# Mutating a minibinder against a DUF3108 protein

The target is a bacterial DUF3108 domain-containing protein.

Target sequence: MRVHHTFRHWLPLGLLLFAFIAPAQAESRAWNFRVFLDDREIGYHHFTLRAQGEERELKSEARFNVELLFFTAYRYTHEATERWRGQCLSELRAQTNDNGRRYQLEAARIGERLVVAKTRGREDLHGCVMTFAYWNPRMLNQGRLLNAQTGEYVNVTVTPGGEEALLVRGNPVMARRYALRGPDLAIDLWYSPSNEWLALESTTEGGRRLRYQIN

Starting binder: MSDSISDEEFEEIIEIAQEMINKGNFDEAAEYLMEHISDEDEIKEIAKLFYSNMFGELVRYFQ

All structures and binding effects described here are computed predictions, not measurements.

## 1. Lys44Tyr and Arg60Ala

Binder Lys44 rests on target Phe71, while Arg60 touches target Thr150 and hydrogen-bonds to Asn147 through its backbone. The predicted effect is neutral, so the starting design remains the parent. Tyr44 adds contact with target Thr72, and Ala60 keeps the backbone bond, which needs no particular side chain.

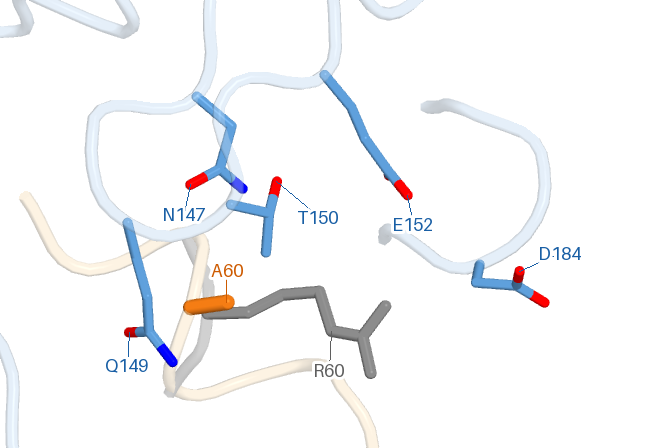
Arg60Ala near target Asn147, Gln149 and Thr150, with the old side chain gray, the new one orange and target residues blue. Only one of the repeated predictions is pictured each time, with dashes for its possible hydrogen bonds; the text goes by what most predictions agree on, which may be fewer bonds.

## 2. Lys23Glu

Binder Lys23 only grazes target Arg208. Reversing its charge has essentially no predicted effect, and the parent stays. Glu23 gains a backbone hydrogen bond to Arg208 but no salt bridge, so its charge probably matters little.

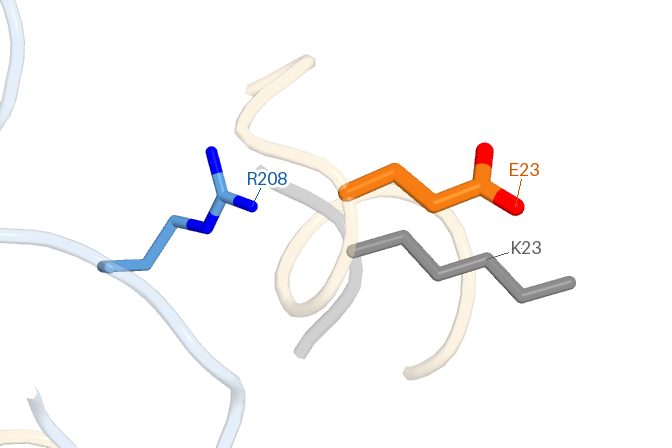
Lys23Glu beside target Arg208.

## 3. Asp27Ser and Phe55Tyr

Binder Asp27 forms a salt bridge with target Arg40, and Phe55 sits among target Leu37, Ile42, Val66, Tyr74 and Leu210. The predicted effect is strongly negative. No reliable complex emerges, so causes are conjectural: serine cannot form the salt bridge, and tyrosine brings a hydroxyl into a greasy pocket.

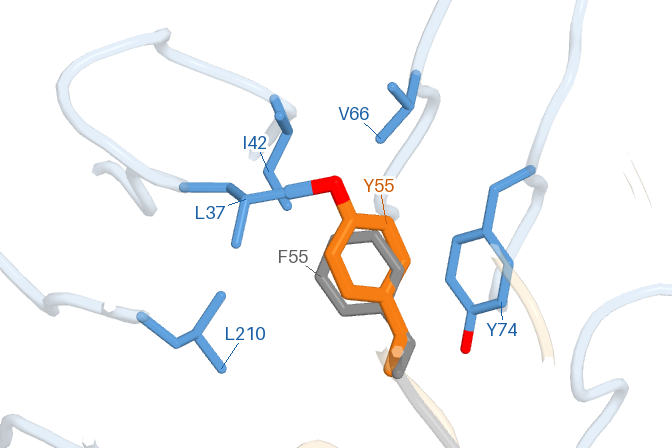
Phe55Tyr with target Leu37, Ile42, Val66, Tyr74 and Leu210.

## 4. Phe55Arg and Gln63Gly

Binder Phe55 fills that pocket, while the terminal Gln63 touches target His78 and Phe132 and hydrogen-bonds to Asn147 and Ala148. This pair has a large negative predicted effect, leaving the binder's placement uncertain. Burying a charge could be costly, as could losing the terminal side chain.

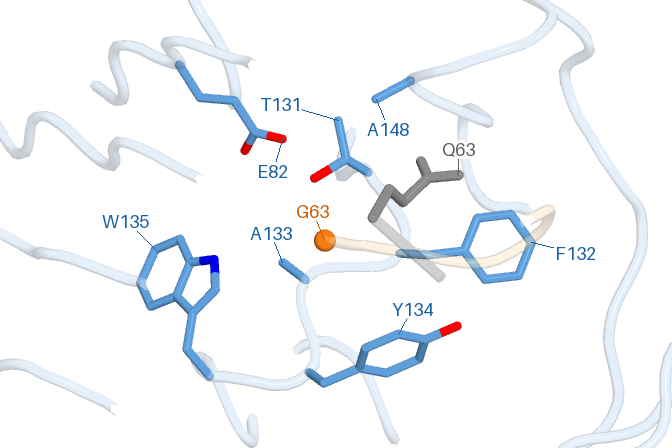
Gln63Gly, laid onto the parent's pose, near target Phe132, Tyr134 and Ala148.

## 5. Tyr61Arg and Gln63Arg

Binder Tyr61 lies against target Phe132 and Leu185, with a backbone bond to Tyr134; Gln63 bonds to target Asn147 and Ala148. The predicted effect is positive, and this variant becomes the parent.

Arg61 hydrogen-bonds to the backbone of target Asp184 and, through its own backbone, to Asn147. Arg63 bonds to target His45, Tyr76 and Tyr212. Arginine's reach and multiple donors plausibly suit these polar groups, though neither mutation can take sole credit.

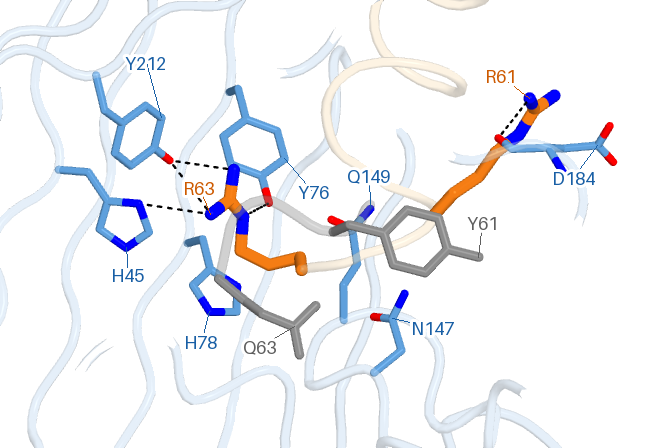
Gln63Arg and Tyr61Arg among target His45, Tyr76, Asn147, Asp184 and Tyr212.

## 6. Lys44Ile and Arg63Asn

Binder Lys44 contacts target Phe70 and Phe71, and Arg63 holds its new hydrogen bonds. Here the predicted effect is negative. Ile44 keeps both aromatic neighbors, whereas Asn63 still bonds to target Tyr76 but loses His45 and Tyr212. The shorter reach at 63 is a likely cause.

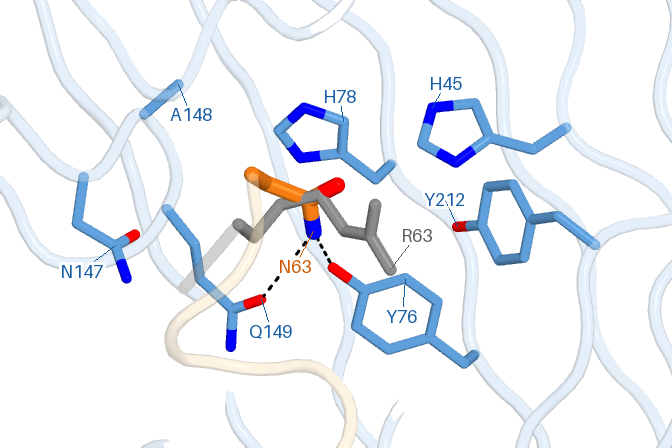
Arg63Asn with target His45, Tyr76, His78 and Tyr212.

## 7. Lys44Leu and Lys48Glu

Binder Lys44 lies along target Phe70 and Phe71; Lys48 touches target Ala73 and makes a backbone bond to Asn99. The predicted effect is sharply negative, with no dependable binding arrangement. Neither lysine had a salt bridge to lose, and the contacts offer no clear explanation.

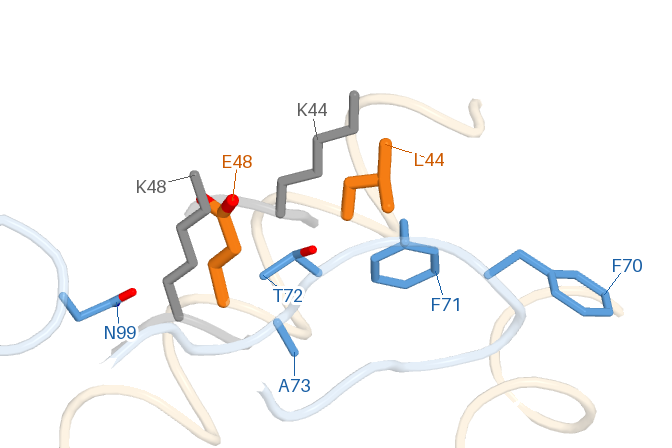
Lys48Glu and Lys44Leu near target Phe70, Phe71, Ala73 and Asn99.

## 8. Leu58Gln

Binder Leu58 nestles against target Ser202, Thr203, Thr204 and Leu210, with a backbone bond to Ser202. This single mutation has a strongly negative predicted effect, and the complex cannot be modelled with confidence. Glutamine is similar in size but polar, which suggests that the site needs a hydrophobic side chain.

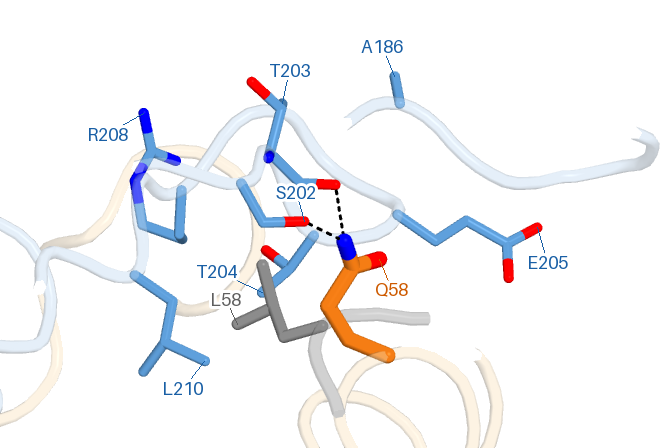
Leu58Gln with target Ser202, Thr203, Thr204 and Leu210.

## 9. Lys44Phe and Ser52Leu

Binder Lys44 touches target Phe70 and Phe71, and Ser52 hydrogen-bonds to target Asn99. Together the mutations have a large negative predicted effect and yield no trustworthy pose. An aromatic residue at 44 was tolerated in variant 1, so suspicion falls on Leu52, which is bulkier and lacks serine's hydroxyl.

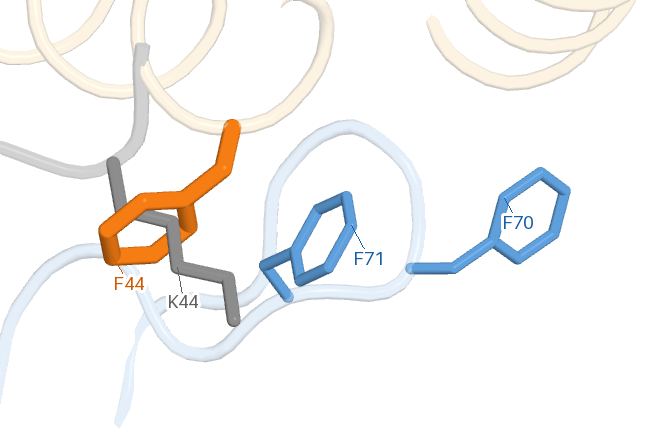
Lys44Phe beside target Phe70 and Phe71.

## 10. Gly24Phe and Glu40Asp

Binder Gly24, in a loop, brushes target Asp38 and Arg208, while Glu40 leans on target Phe70. The predicted effect is heavily negative, and the binder finds no convincing position. Phenylalanine may strain a turn that needs glycine, or the shorter aspartate may cover Phe70 poorly.

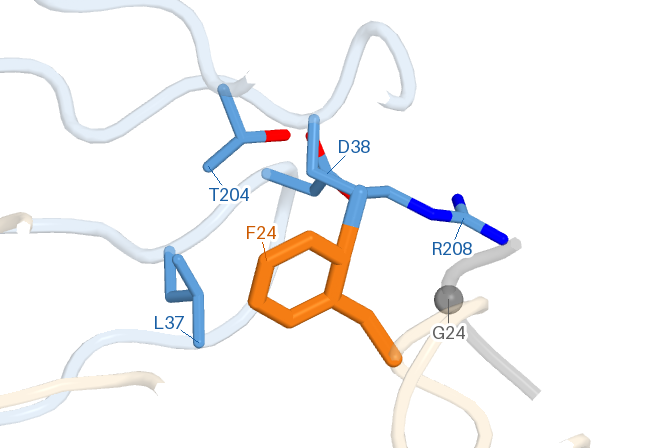
Gly24Phe near target Leu37, Asp38, Thr204 and Arg208.

## 11. Phe62Ser

Binder Phe62 contacts target Phe132, Ile187 and Ser202, and its backbone bonds to Tyr134. The predicted effect is positive, making this the new parent. Ser62 keeps all these contacts except Ser202, and binder Arg61 now reaches target Leu185. The ring seems dispensable; removing it may let the binder's end settle more comfortably.

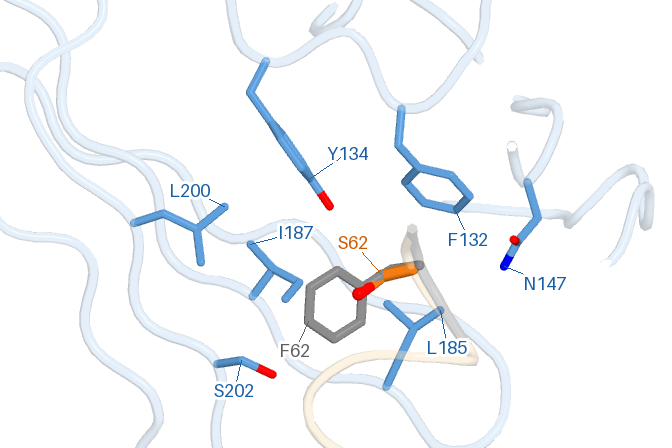
Phe62Ser with target Phe132, Tyr134, Ile187 and Ser202.

## 12. Asp27Glu and Tyr51Met

In this parent, binder Asp27 has no stable target contact, and Tyr51 touches target Val66, Ala73 and Tyr74. The pair gives a positive predicted effect and is carried forward.

Glu27 restores the salt bridge to target Arg40 and touches Leu69, presumably thanks to its extra length. Met51 keeps Ala73 and Tyr74, while binder Phe26 gains target Leu68. Either mutation, or both, could account for the gain.

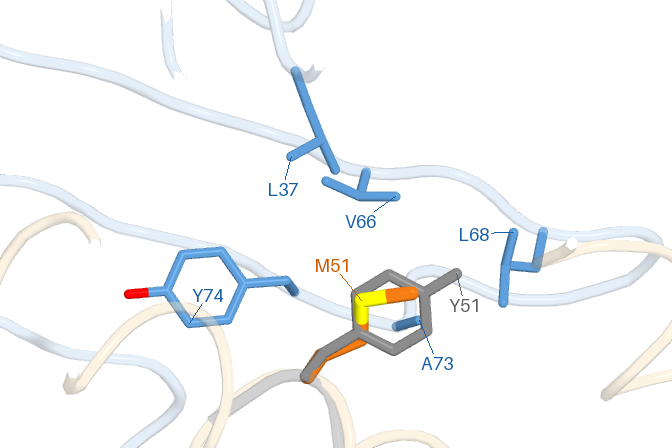
Tyr51Met among target Val66, Leu68, Ala73 and Tyr74.

## 13. Phe10Ile and Asn22Met

Binder Phe10 makes no lasting contact with the target, and Asn22 has a backbone bond to target Arg208. The predicted effect is strongly negative. Ile10 stays clear of the target and Met22 keeps the bond, so direct contacts explain little. Binder Met54 loses target Leu37, perhaps because the binder's own helices shift.

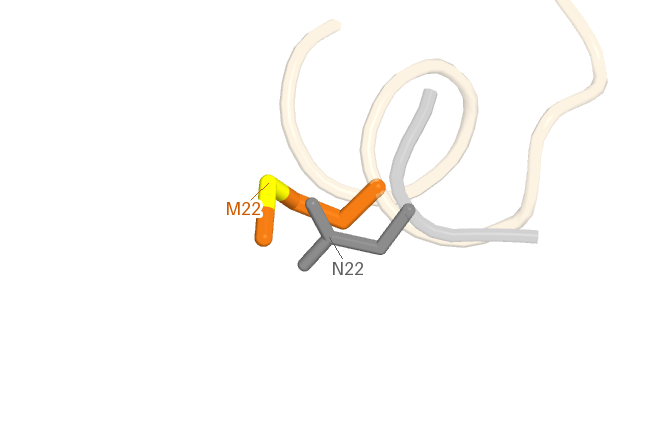
Asn22Met, with no target residue close enough to draw.

## 14. Phe55Tyr and Arg63Ile

Binder Phe55 sits against target Leu37, Ile42, Val66 and Tyr74, and Arg63 bonds to target His45, Tyr76 and Tyr212. A large negative effect is predicted. Tyr55 leaves Ile42, Val66 and Tyr74 and hydrogen-bonds to target Asp38, while Ile63 makes no hydrogen bonds. Both losses probably contribute.

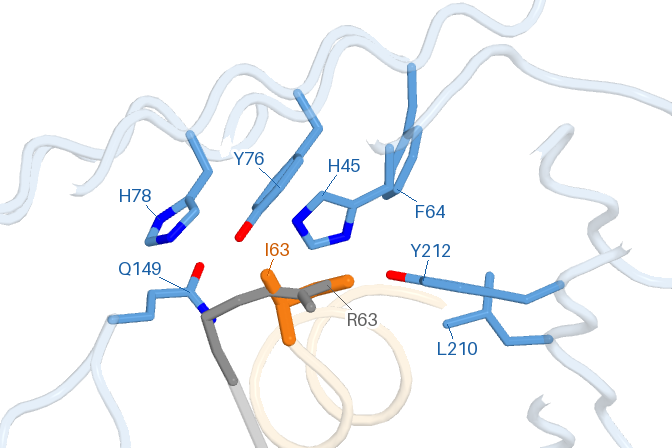
Arg63Ile with target His45, Phe64, Tyr76, His78 and Tyr212.

## 15. Lys44Glu and Glu57Asp

Binder Lys44 contacts target Phe70 and Phe71; Glu57 touches target Thr204, close to the like-charged Glu205. The predicted effect is negligible, and the parent is retained. Glu44 keeps Phe71, while Asp57 largely withdraws from the surface. Lost contact may be offset by reduced repulsion.

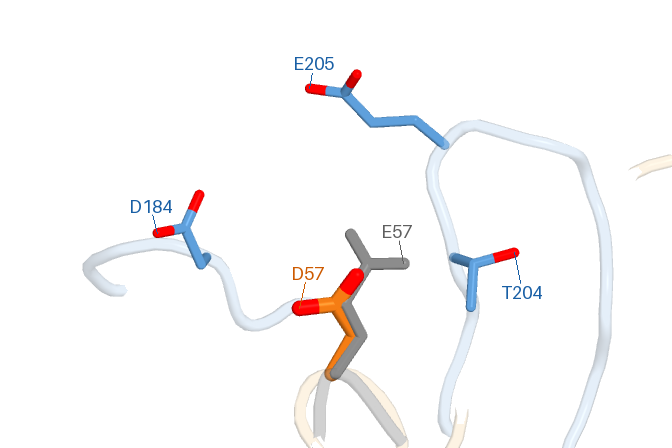
Glu57Asp near target Asp184, Thr204 and Glu205.

## 16. Phe26Leu and Ser52Val

Binder Phe26 spans target Leu37, Leu68 and Arg208, and Ser52 bonds to target Asn99. For this variant, the predicted effect is strongly negative. Leu26 reaches only Leu68, and Val52 touches target Tyr74 and Asn99 without hydrogen bonding. Reduced coverage and the missing hydroxyl are both plausible causes.

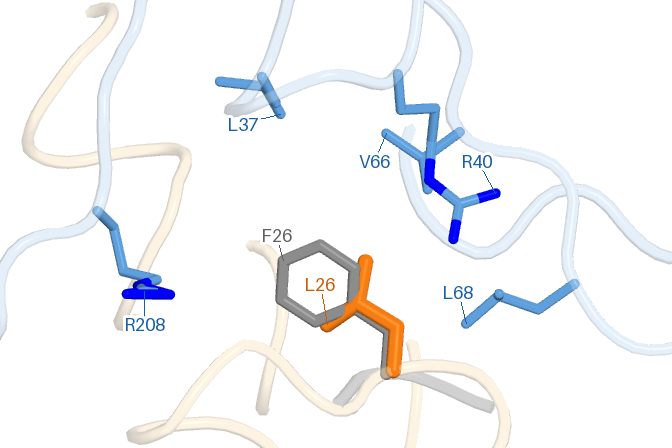
Phe26Leu with target Leu37, Leu68 and Arg208.

## 17. Ala30Lys and Phe55Tyr

Binder Ala30 touches target Leu69, and Phe55 occupies its hydrophobic pocket. The predicted effect is negative by a wide margin. Lys30 retains Leu69, but binder Glu27 loses its salt bridge. Tyr55 again turns toward target Asp38, suggesting that its hydroxyl draws the ring out of the pocket to find a polar partner.

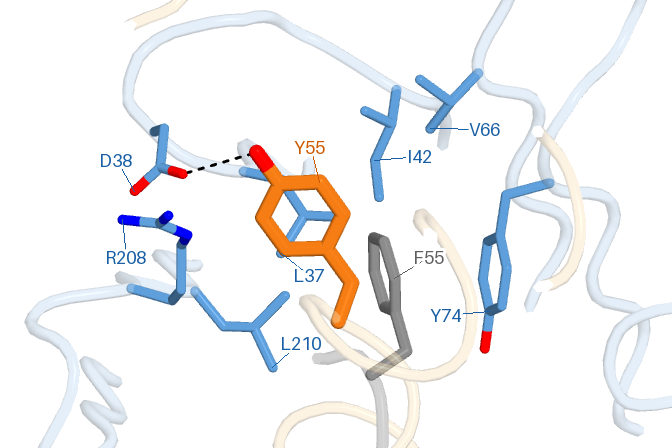
Phe55Tyr with target Leu37, Asp38, Ile42, Val66, Tyr74 and Arg208.

## 18. Val59Tyr and Arg63Tyr

Binder Val59 rests against target Phe64 and Tyr76, beside the hydrogen-bond network of Arg63. The mutations have a negative predicted effect. Tyr59 keeps both neighbors and adds target Leu210. Tyr63 touches target His45 and Phe47 but lacks arginine's side-chain bonds, a loss that the added bulk apparently cannot repay.

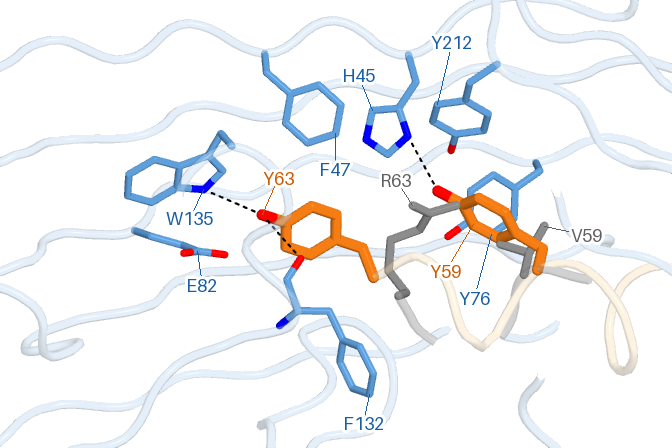
Arg63Tyr and Val59Tyr near target His45, Phe47, Tyr76 and Tyr212.

## What this target wants from a binder

The best design is variant 12, which carries Asp27Glu, Tyr51Met, Tyr61Arg, Phe62Ser and Gln63Arg. Its modelled interface is confident, and its predicted binding is far better than that of the starting design.

Final binder: MSDSISDEEFEEIIEIAQEMINKGNFEEAAEYLMEHISDEDEIKEIAKLFMSNMFGELVRRSR

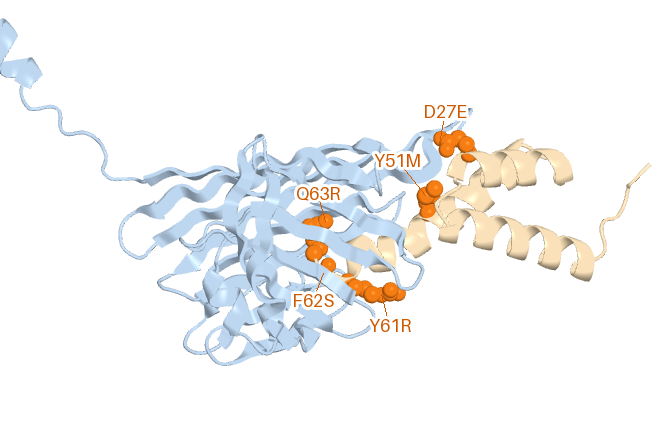
The final complex, with the target pale blue, the binder pale orange and side chains that differ from the start as orange spheres.

The predictions favor a hydrophobic center. Binder Phe55 fills the pocket formed by target Leu37, Ile42, Val66 and Tyr74, binder Leu58 covers target Thr204 and Leu210, and binder Phe26 spans target Leu37 and Leu68. Met51 and Val59 add nonpolar contact alongside them.

Around that center, the models favor polar side chains of suitable length: binder Glu27 for target Arg40, binder Ser52 for target Asn99, and binder Arg63 for target His45, Tyr76 and Tyr212. Arginine fits at binder position 61, near target Asp184, and serine does better than phenylalanine at 62. Binder positions 23, 57 and 60 tolerate the changes tried, and 44 accepts tyrosine or glutamate.

The predictions argue against polar groups at binder positions 55 and 58, hydrophobic replacements at 52, and giving up Arg63. They also advise caution at Phe10, Asn22 and Gly24, which may support the binder's shape. Of these warnings, only the one at 58 rests on an isolated mutation; the rest are inferred from pairs.